# Mutating a nanobody against a DksA/TraR zinc finger protein

The target was the zinc finger DksA/TraR C4-type domain-containing protein from Aeromicrobium.

Target sequence: MTTELDPAWTAEELSSIRDGLVLAAELLRAELAILDSASAQAVSASTLEVLHDEIDIAEHRAELMQDAVQVENTAAILEQTEHVLARLDLGLYGTCEGCSASIARERLEAFPRATLCMTCVAA

Starting nanobody, numbered sequentially rather than by an antibody scheme: QLQLQESGPGLVKPSETLSLTCTVSGGSISLPYSGWSWIRQPPGKGLEWIGHILASGSAFYNPSLKNRVTISVDTSKNQFSLKLSSVTAADTAVYYCARIDEELDKADSRGQGTLVTVSS

Backbone model:
């Protein structure tokens, strides 16, 4: 029984979901470390004598902005992943954090990071 | 950048079926971590979620509408659609289609909306 009756998640199902999210968080943290290193190198280059004219400075500034956007996006996904892991630990997985309604099981099977029901996420 | 555009008749007679199509451009409807939603706003009222579909064809509906609504996806045309049967004047609204980014649990793209009037 699934979907509209929102049966309780089994311990095995929750463990599988948790393991997948733990791995996802590890991969996102590794990606952030790579992105942070690239950003630090770009910042260091801007403080070095290798940037000699207005065009080079403008191009370097654009690179710093792109790196910052990538870092911010990756960090946001990690934050959502860690948020779901915390909710799993609290026994709240599968309930909407906006209104406490059940989140459709089929959606969570496809997208385990969901924490809002469709009404709340669409609003 | 994804763009969503609603299309369909702006006038529907009572008891007939309202039919709308959302065309997705600037990206694929099969994008990973994507859900595709229909939302409406009746005049002077708040937004009401209608339903949500995945590229797989799995659909979820607002319980208040579930007996009258069907949402479908056609990945070959990069479109998803709404059919709402047995309409009344209460179904007059601006209808929007939207993408939900399931990684961020956030609506990140929405069409400009299309007014559908149910006129007796």
């Amino acid at each position: 029984m699934t979907t509209e009756l929102d049966p309780a998640w089994t311990a095995e199902e929750l463990s599988s979901i948790r393991d997948g999210l733990v791995l996802a968080a590890e991969l996102l943290r590794a990606e952030l470390a790579i992105l942070d290193s690239a950003s630090a190198q770009a910042v260091s280059a801007s403080t070095l004598e290798v940037l000699h004219d207005e065009i080079d400075i403008a191009e370097h500034r654009a690179e710093l902005m792109q790196d910052a956007v990538q870092v911010e996006n990756t960090a946001a996904i990690l934050e959502q992943t860690e948020h779901v892991l915390a909710r799993l630990d609290l026994g709240l997985y599968g309930t909407c954090e906006g209104c406490s309604a059940s989140i459709a099981r089929e959606r969570l099977e496809a997208f385990p990071r969901a924490t809002l029901c469709m009404t709340c996420v669409a609003a | 950048q994804l763009q969503l555009q609603e299309s369909g008749p702006g006038l529907v007679k009572p008891s007939e079926t309202l039919s709308l199509t959302c065309t997705v451009s600037g990206g694929s409807i099969s994008l990973p971590y994507s859900g595709w939603s229909w939302i409406r706003q009746p005049p002077g009222k708040g937004l009401e979620w209608i339903g949500h579909i995945l590229a797989s064809g799995s659909a979820f509906y607002n319980p208040s509408l579930k007996n009258r609504v069907t949402i479908s996806v056609d990945t070959s045309k990069n479109q998803f659609s709404l059919k709402l049967s047995s309409v009344t004047a209460a179904d007059t609204a601006v209808y929007y289609c939207a993408r939900i980014d399931e990684e961020l649990d956030k609506a990140d793209s929405r069409g400009q909306g299309t007014l559908v009037t149910v006129s007796s």

Every verdict on binding is a prediction drawn from scoring a modeled interface, so structures and outcomes alike were computed, not measured.

## 1. Y33V and D105V

The first mutant combined Y33V in CDR1 with D105V in CDR3, and by the score it was far inferior to the starting nanobody. Y33 had rested against target F111. D105 had formed a salt bridge with target R107, touched A114, and hydrogen bonded to T115 and to the backbone of T115 and L116.

Valine's side chain can make none of those polar bonds, a plausible reason for the loss. However, the mutant could not be placed reliably, and neither mutation was tested alone. The start remained the reference, meaning the best design so far.

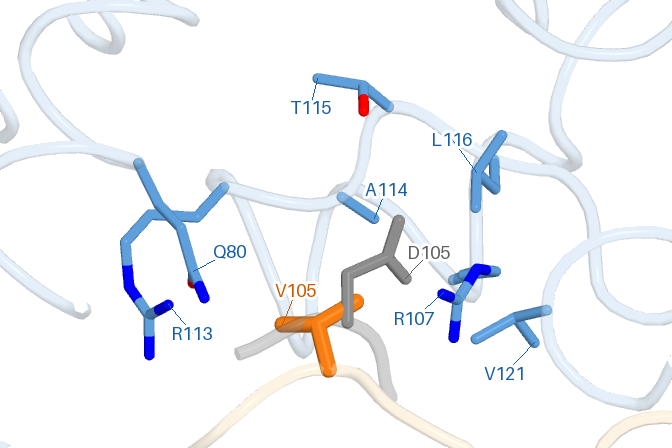
D105V near target R107, T115 and L116, with the old side chain in gray, the new one in orange and target residues in blue. Throughout, dashed lines are the polar contacts of just the one model drawn; the text goes by what most predictions agree on, which may be fewer bonds.

## 2. G35S and L104I

G35S in CDR1 together with L104I in CDR3 proved superior by the score. G35 had made no consistent contact, whereas serine grazed target F111. I104 lay against the same helical target residues as leucine had, A76 and I77, and binder I100 gained a contact with target A122.

Isoleucine keeps leucine's size and hydrophobicity but branches closer to the backbone, which may have suited this helix surface. Serine could also have steadied CDR1 by replacing a flexible glycine. Both mutations were carried into the new reference.

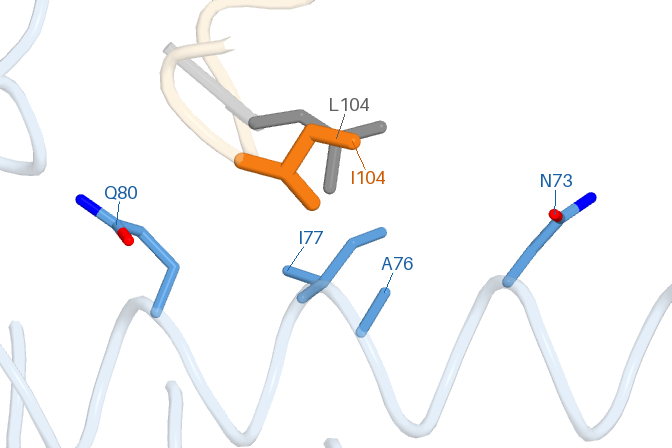
L104I beside target N73, A76, I77 and Q80.

## 3. L54F, D105Q and A107N

With L54F in CDR2 and D105Q and A107N in CDR3, the mutant scored as far inferior, and the reference stood. F54 still met target F111. Q105 reached target Q80, but traded the salt bridge with R107 for a hydrogen bond and lost the bond to the L116 backbone. Binder N107 bonded to the backbone of target A122, while binder R110 stopped doing so.

Elsewhere, binder E103 gained a salt bridge with target R113, and binder F60 left target E106. Glutamine may have been too long to fit the target loop as aspartate had, though the other two mutations could share the blame.

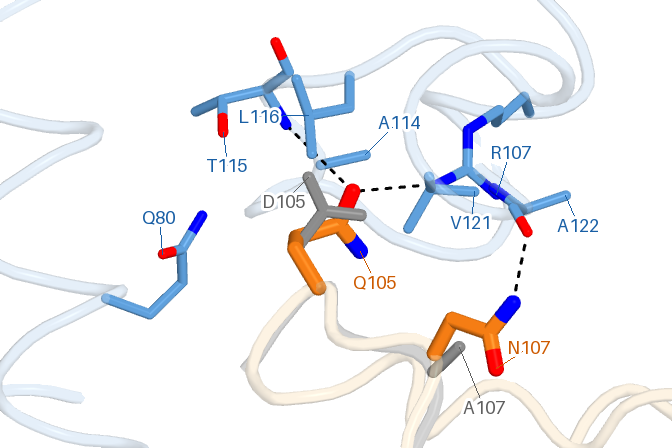
D105Q and A107N with target Q80, R107, T115, L116 and A122.

## 4. S35I and F60L

S35I in CDR1 plus F60L in CDR2 was far inferior to the reference by the score, and neither was kept. S35 had only brushed target F111, while F60 had leaned on target E106 and M118. No dependable pose emerged for the mutant. Crowding by the larger isoleucine and loss of the aromatic surface were both possible causes, but there were no new contacts to check them against.

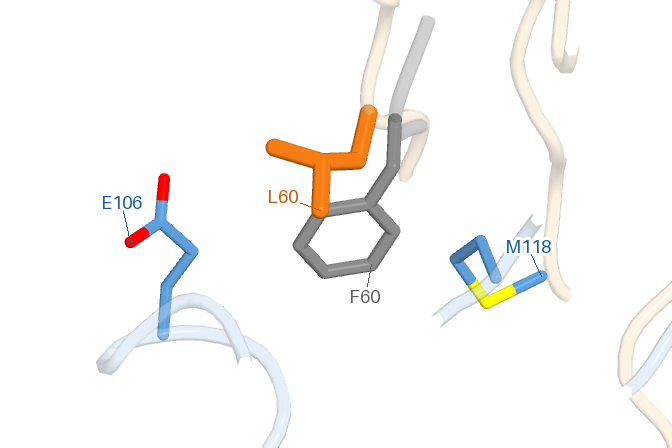
F60L next to target E106 and M118.

## 5. D105S and A107Q

Two CDR3 mutations, D105S and A107Q, made a mutant that was superior by the score. Serine gave up the salt bridge with target R107 and several other contacts, yet kept the hydrogen bonds to the backbone of target T115 and L116. Binder Q107 skimmed target V121 and A122, where alanine had skimmed only V121.

Other residues adjusted too. Binder Y33 settled onto target F111, binder E103 paired with target R113, and binder I104 reached target Q80, although binder I100 lost target A122. One reading is that a small hydroxyl satisfied the target backbone while letting CDR3 seat better. The pair went forward, so the reference now carried G35S, L104I, D105S and A107Q.

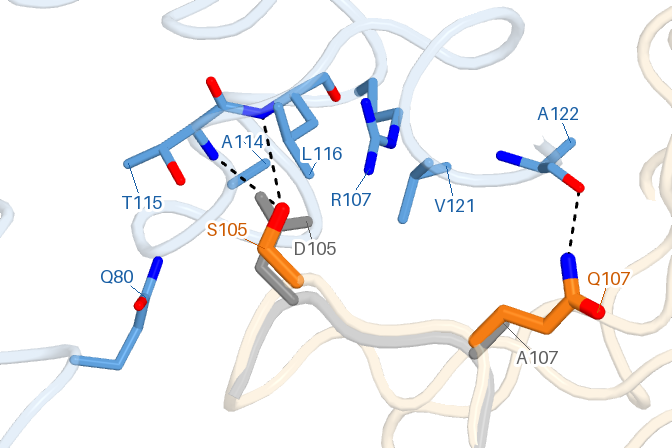
D105S and A107Q with target R107, T115, L116, V121 and A122.

## 6. E102N and E103I

The score rated the CDR3 pair E102N and E103I as far inferior, leaving the reference unchanged. Each glutamate had done two jobs: E102 paired with target R107 and lay against F111, and E103 paired with target R113 and lay against I77. Glutamate suits such sites because its methylenes can cover a hydrophobic neighbor while its carboxylate reaches an arginine. Removing both charges probably hurt, although the mutant had no trustworthy pose to confirm it.

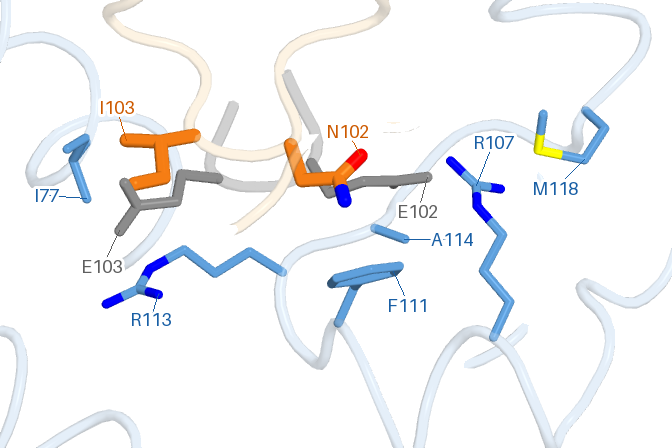
E102N and E103I, laid onto the earlier design's pose, near target I77, R107, F111 and R113.

## 7. S105D and Q107L

Restoring aspartate through S105D, alongside Q107L, gave an inferior score, and both mutations were dropped. D105 recovered its salt bridge with target R107 and retained the backbone bonds, while binder L107 sat against target A122. Meanwhile binder E103 lost target R113 and binder I104 lost target Q80. The richer contacts at the mutated sites apparently did not make up for losses along the rest of the loop.

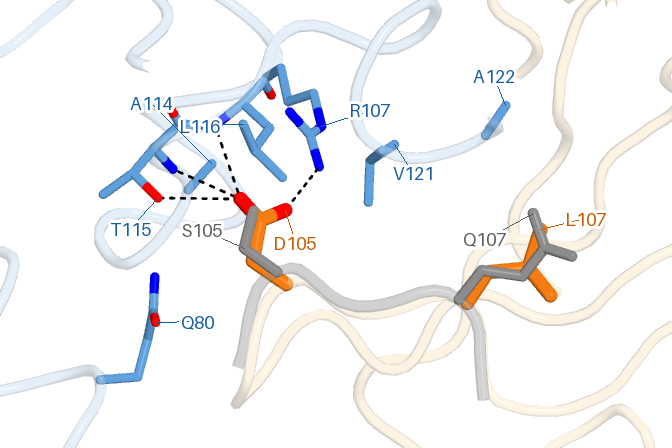
S105D and Q107L near target R107, T115, L116 and A122.

## 8. I104L and S105D

The double reversion I104L and S105D came out far inferior by the score and was not retained. L104 held target A76 and I77 but no longer reached Q80. D105 again added the salt bridge with target R107, plus contacts with A114, T115 and L116.

The contacts alone did not explain so large a drop. Because S35 and Q107 stayed in the binder, the result did show that I104 and S105 mattered as a pair, without separating their contributions.

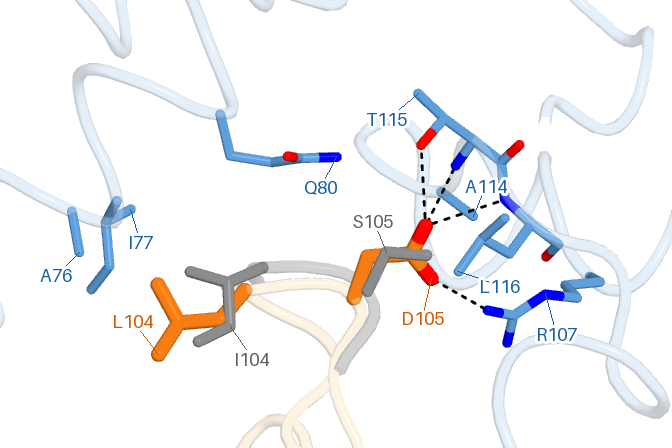
I104L and S105D with target A76, I77, Q80, R107 and T115.

## 9. E103D and S105R

E103D with S105R was also far inferior by the score, so the reference held. E103 had spanned target I77 and R113, and S105 had bonded to the backbone of target T115 and L116. The mutant's placement was too uncertain to read contacts from. Aspartate keeps the charge but shortens the reach, and arginine would bring bulk and positive charge close to target R107, so either might have disrupted the fit.

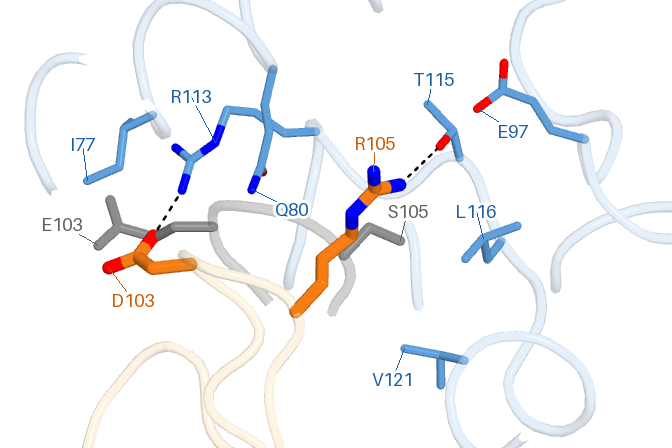
E103D and S105R near target I77, R113, T115 and L116.

## 10. S35T, I100L and I104L

Three conservative mutations, S35T, I100L and I104L, yielded a far inferior score and were discarded. In the reference, S35 had lightly touched target F111, I100 had covered target V121, and I104 had met target A76, I77 and Q80. No reliable complex was predicted for the mutant. Leucine at 104 had again accompanied a large loss, suggesting that branching mattered there, but the other two mutations could not be excluded.

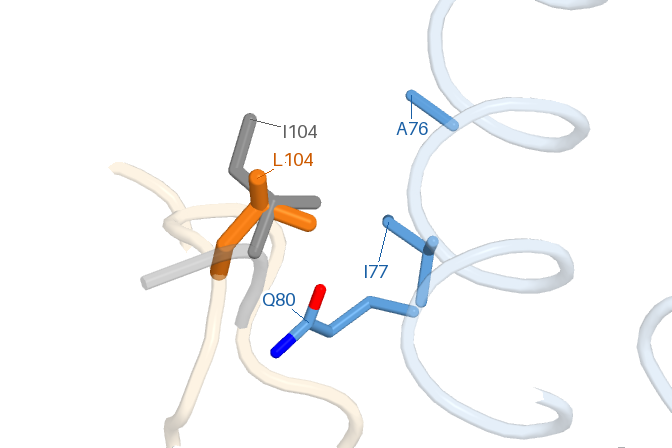
I104L beside target A76, I77 and Q80.

## 11. Y33K and I104V

By the score, Y33K combined with I104V was inferior to the reference, which stayed in place. K33 still lay against target F111, presumably through its aliphatic stem. V104 kept target A76 and I77 but lost Q80. Valine shares isoleucine's branching and is one carbon smaller, so reach may have counted as well as shape. The added positive charge near the target's arginines was another possible cost.

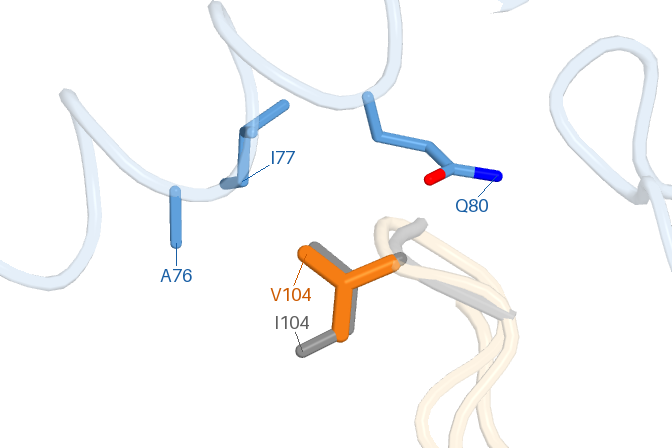
I104V with target A76, I77 and Q80.

## 12. H52V, E103Q and K106V

This mutant carried H52V in CDR2 with E103Q and K106V in CDR3; it scored as inferior and was set aside. V52 maintained the contact with target M118, and binder position 106 remained at the fringe of target V121. Q103 stayed on target I77 but lost the salt bridge with R113, and binder Y33 slipped off target F111. Glutamine nearly matches glutamate in shape, which made the missing charge a reasonable suspect among several.

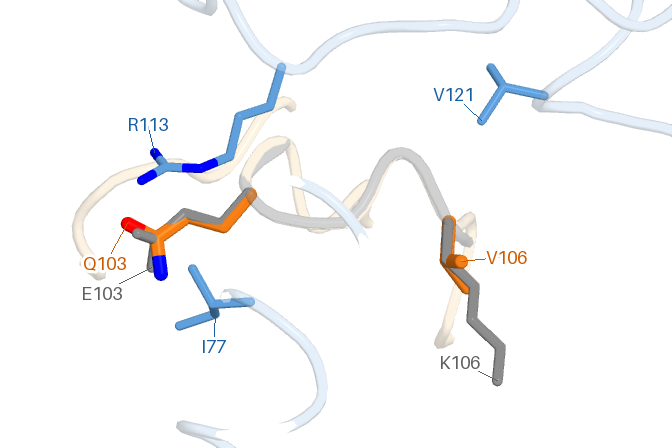
E103Q and K106V near target I77, R113 and V121.

## 13. Y33W and Q107V

Y33W and Q107V together were far inferior by the score, and neither went forward. Tryptophan contacted target F111 as tyrosine had, and valine, like glutamine, only grazed target V121 and A122. The one lost contact was between binder I104 and target Q80. A larger ring might have shifted the nanobody, but these small differences left the size of the drop unexplained.

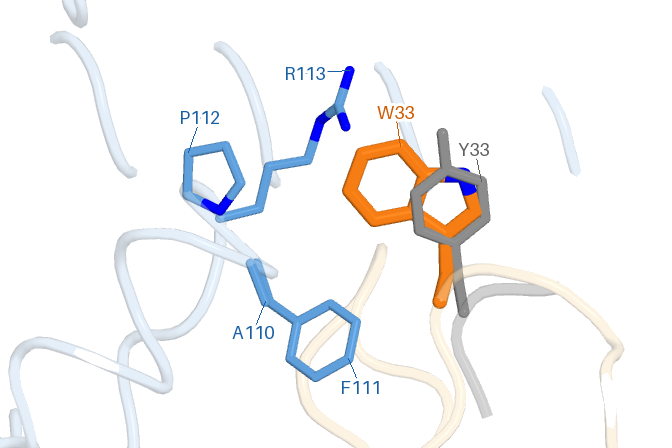
Y33W beside target A110, F111, P112 and R113.

## 14. Y33N and E103F

Pairing Y33N with E103F produced an inferior score, and the reference was kept. N33 retained only a faint touch on target F111. F103 still covered target I77 but could not form the salt bridge with R113. As with E103Q, contact with I77 alone seemed insufficient, although the accompanying mutation again prevented a clean assignment.

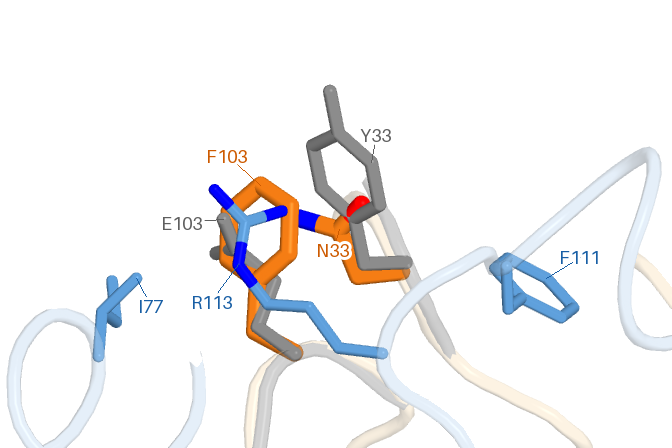
Y33N and E103F with target I77, F111 and R113.

## 15. Y33G, F60G and D101N

One mutation in each CDR, Y33G, F60G and D101N, gave a mutant superior to the reference by the score. G33 only brushed target F111, where tyrosine had rested against it. Binder positions 60 and 101 had no persistent target contact in either the reference or the mutant.

The contacts therefore did not account for the gain. Removing two aromatic side chains and a charge may have changed how the loops settled, but that was only a possibility. All three mutations were kept.

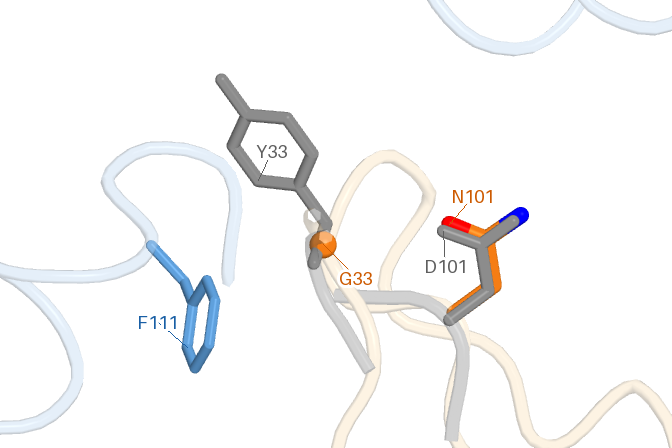
Y33G and D101N shown with target F111.

## The final design and what the target favored

Mutant 15 was the best design overall, far superior to the start by the score and with a confidently predicted interface. It carried Y33G, G35S, F60G, D101N, L104I, D105S and A107Q.

Final sequence: QLQLQESGPGLVKPSETLSLTCTVSGGSISLPGSSWSWIRQPPGKGLEWIGHILASGSAGYNPSLKNRVTISVDTSKNQFSLKLSSVTAADTAVYYCARINEEISKQDSRGQGTLVTVSS

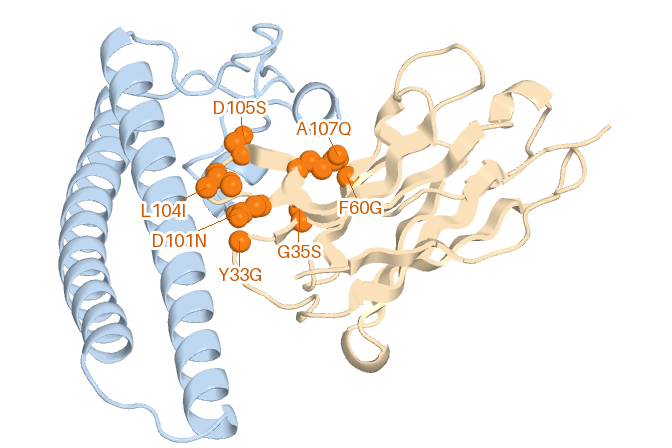
The whole final complex, with the target in pale blue, the binder in pale orange and side chains that differ from the start as orange spheres.

CDR3 carried most of the modeled interface. Since mutations always came in groups, the preference at each position is an inference. The predictions favored isoleucine at binder 104 against target A76 and I77, and a small, neutral serine at binder 105 bonding to the backbone of target T115 and L116. They also favored keeping both glutamates: binder E102 paired with target R107 beside F111, and binder E103 lay on target I77. Every mutant replacing E103 was inferior, although its salt bridge with target R113 was not among the final contacts.

Largely hydrophobic contacts surrounded that loop. Binder I100 met target M118 and V121, framework W49 met target M118 and A122, and in CDR2, H52 met target M118 and L54 met target F111. The best design needed no aromatic ring at binder 33 or 60.

The predictions disfavored mutants that stripped the charges from binder 102 and 103, put leucine or valine at 104, or placed valine, glutamine or arginine at 105. Even designs with aspartate at 105, despite its extra salt bridge, trailed the serine reference. For predicted binding, this target favored a CDR3 with two glutamates, a well-fitting isoleucine and a small hydrogen-bonding side chain against its loop backbone.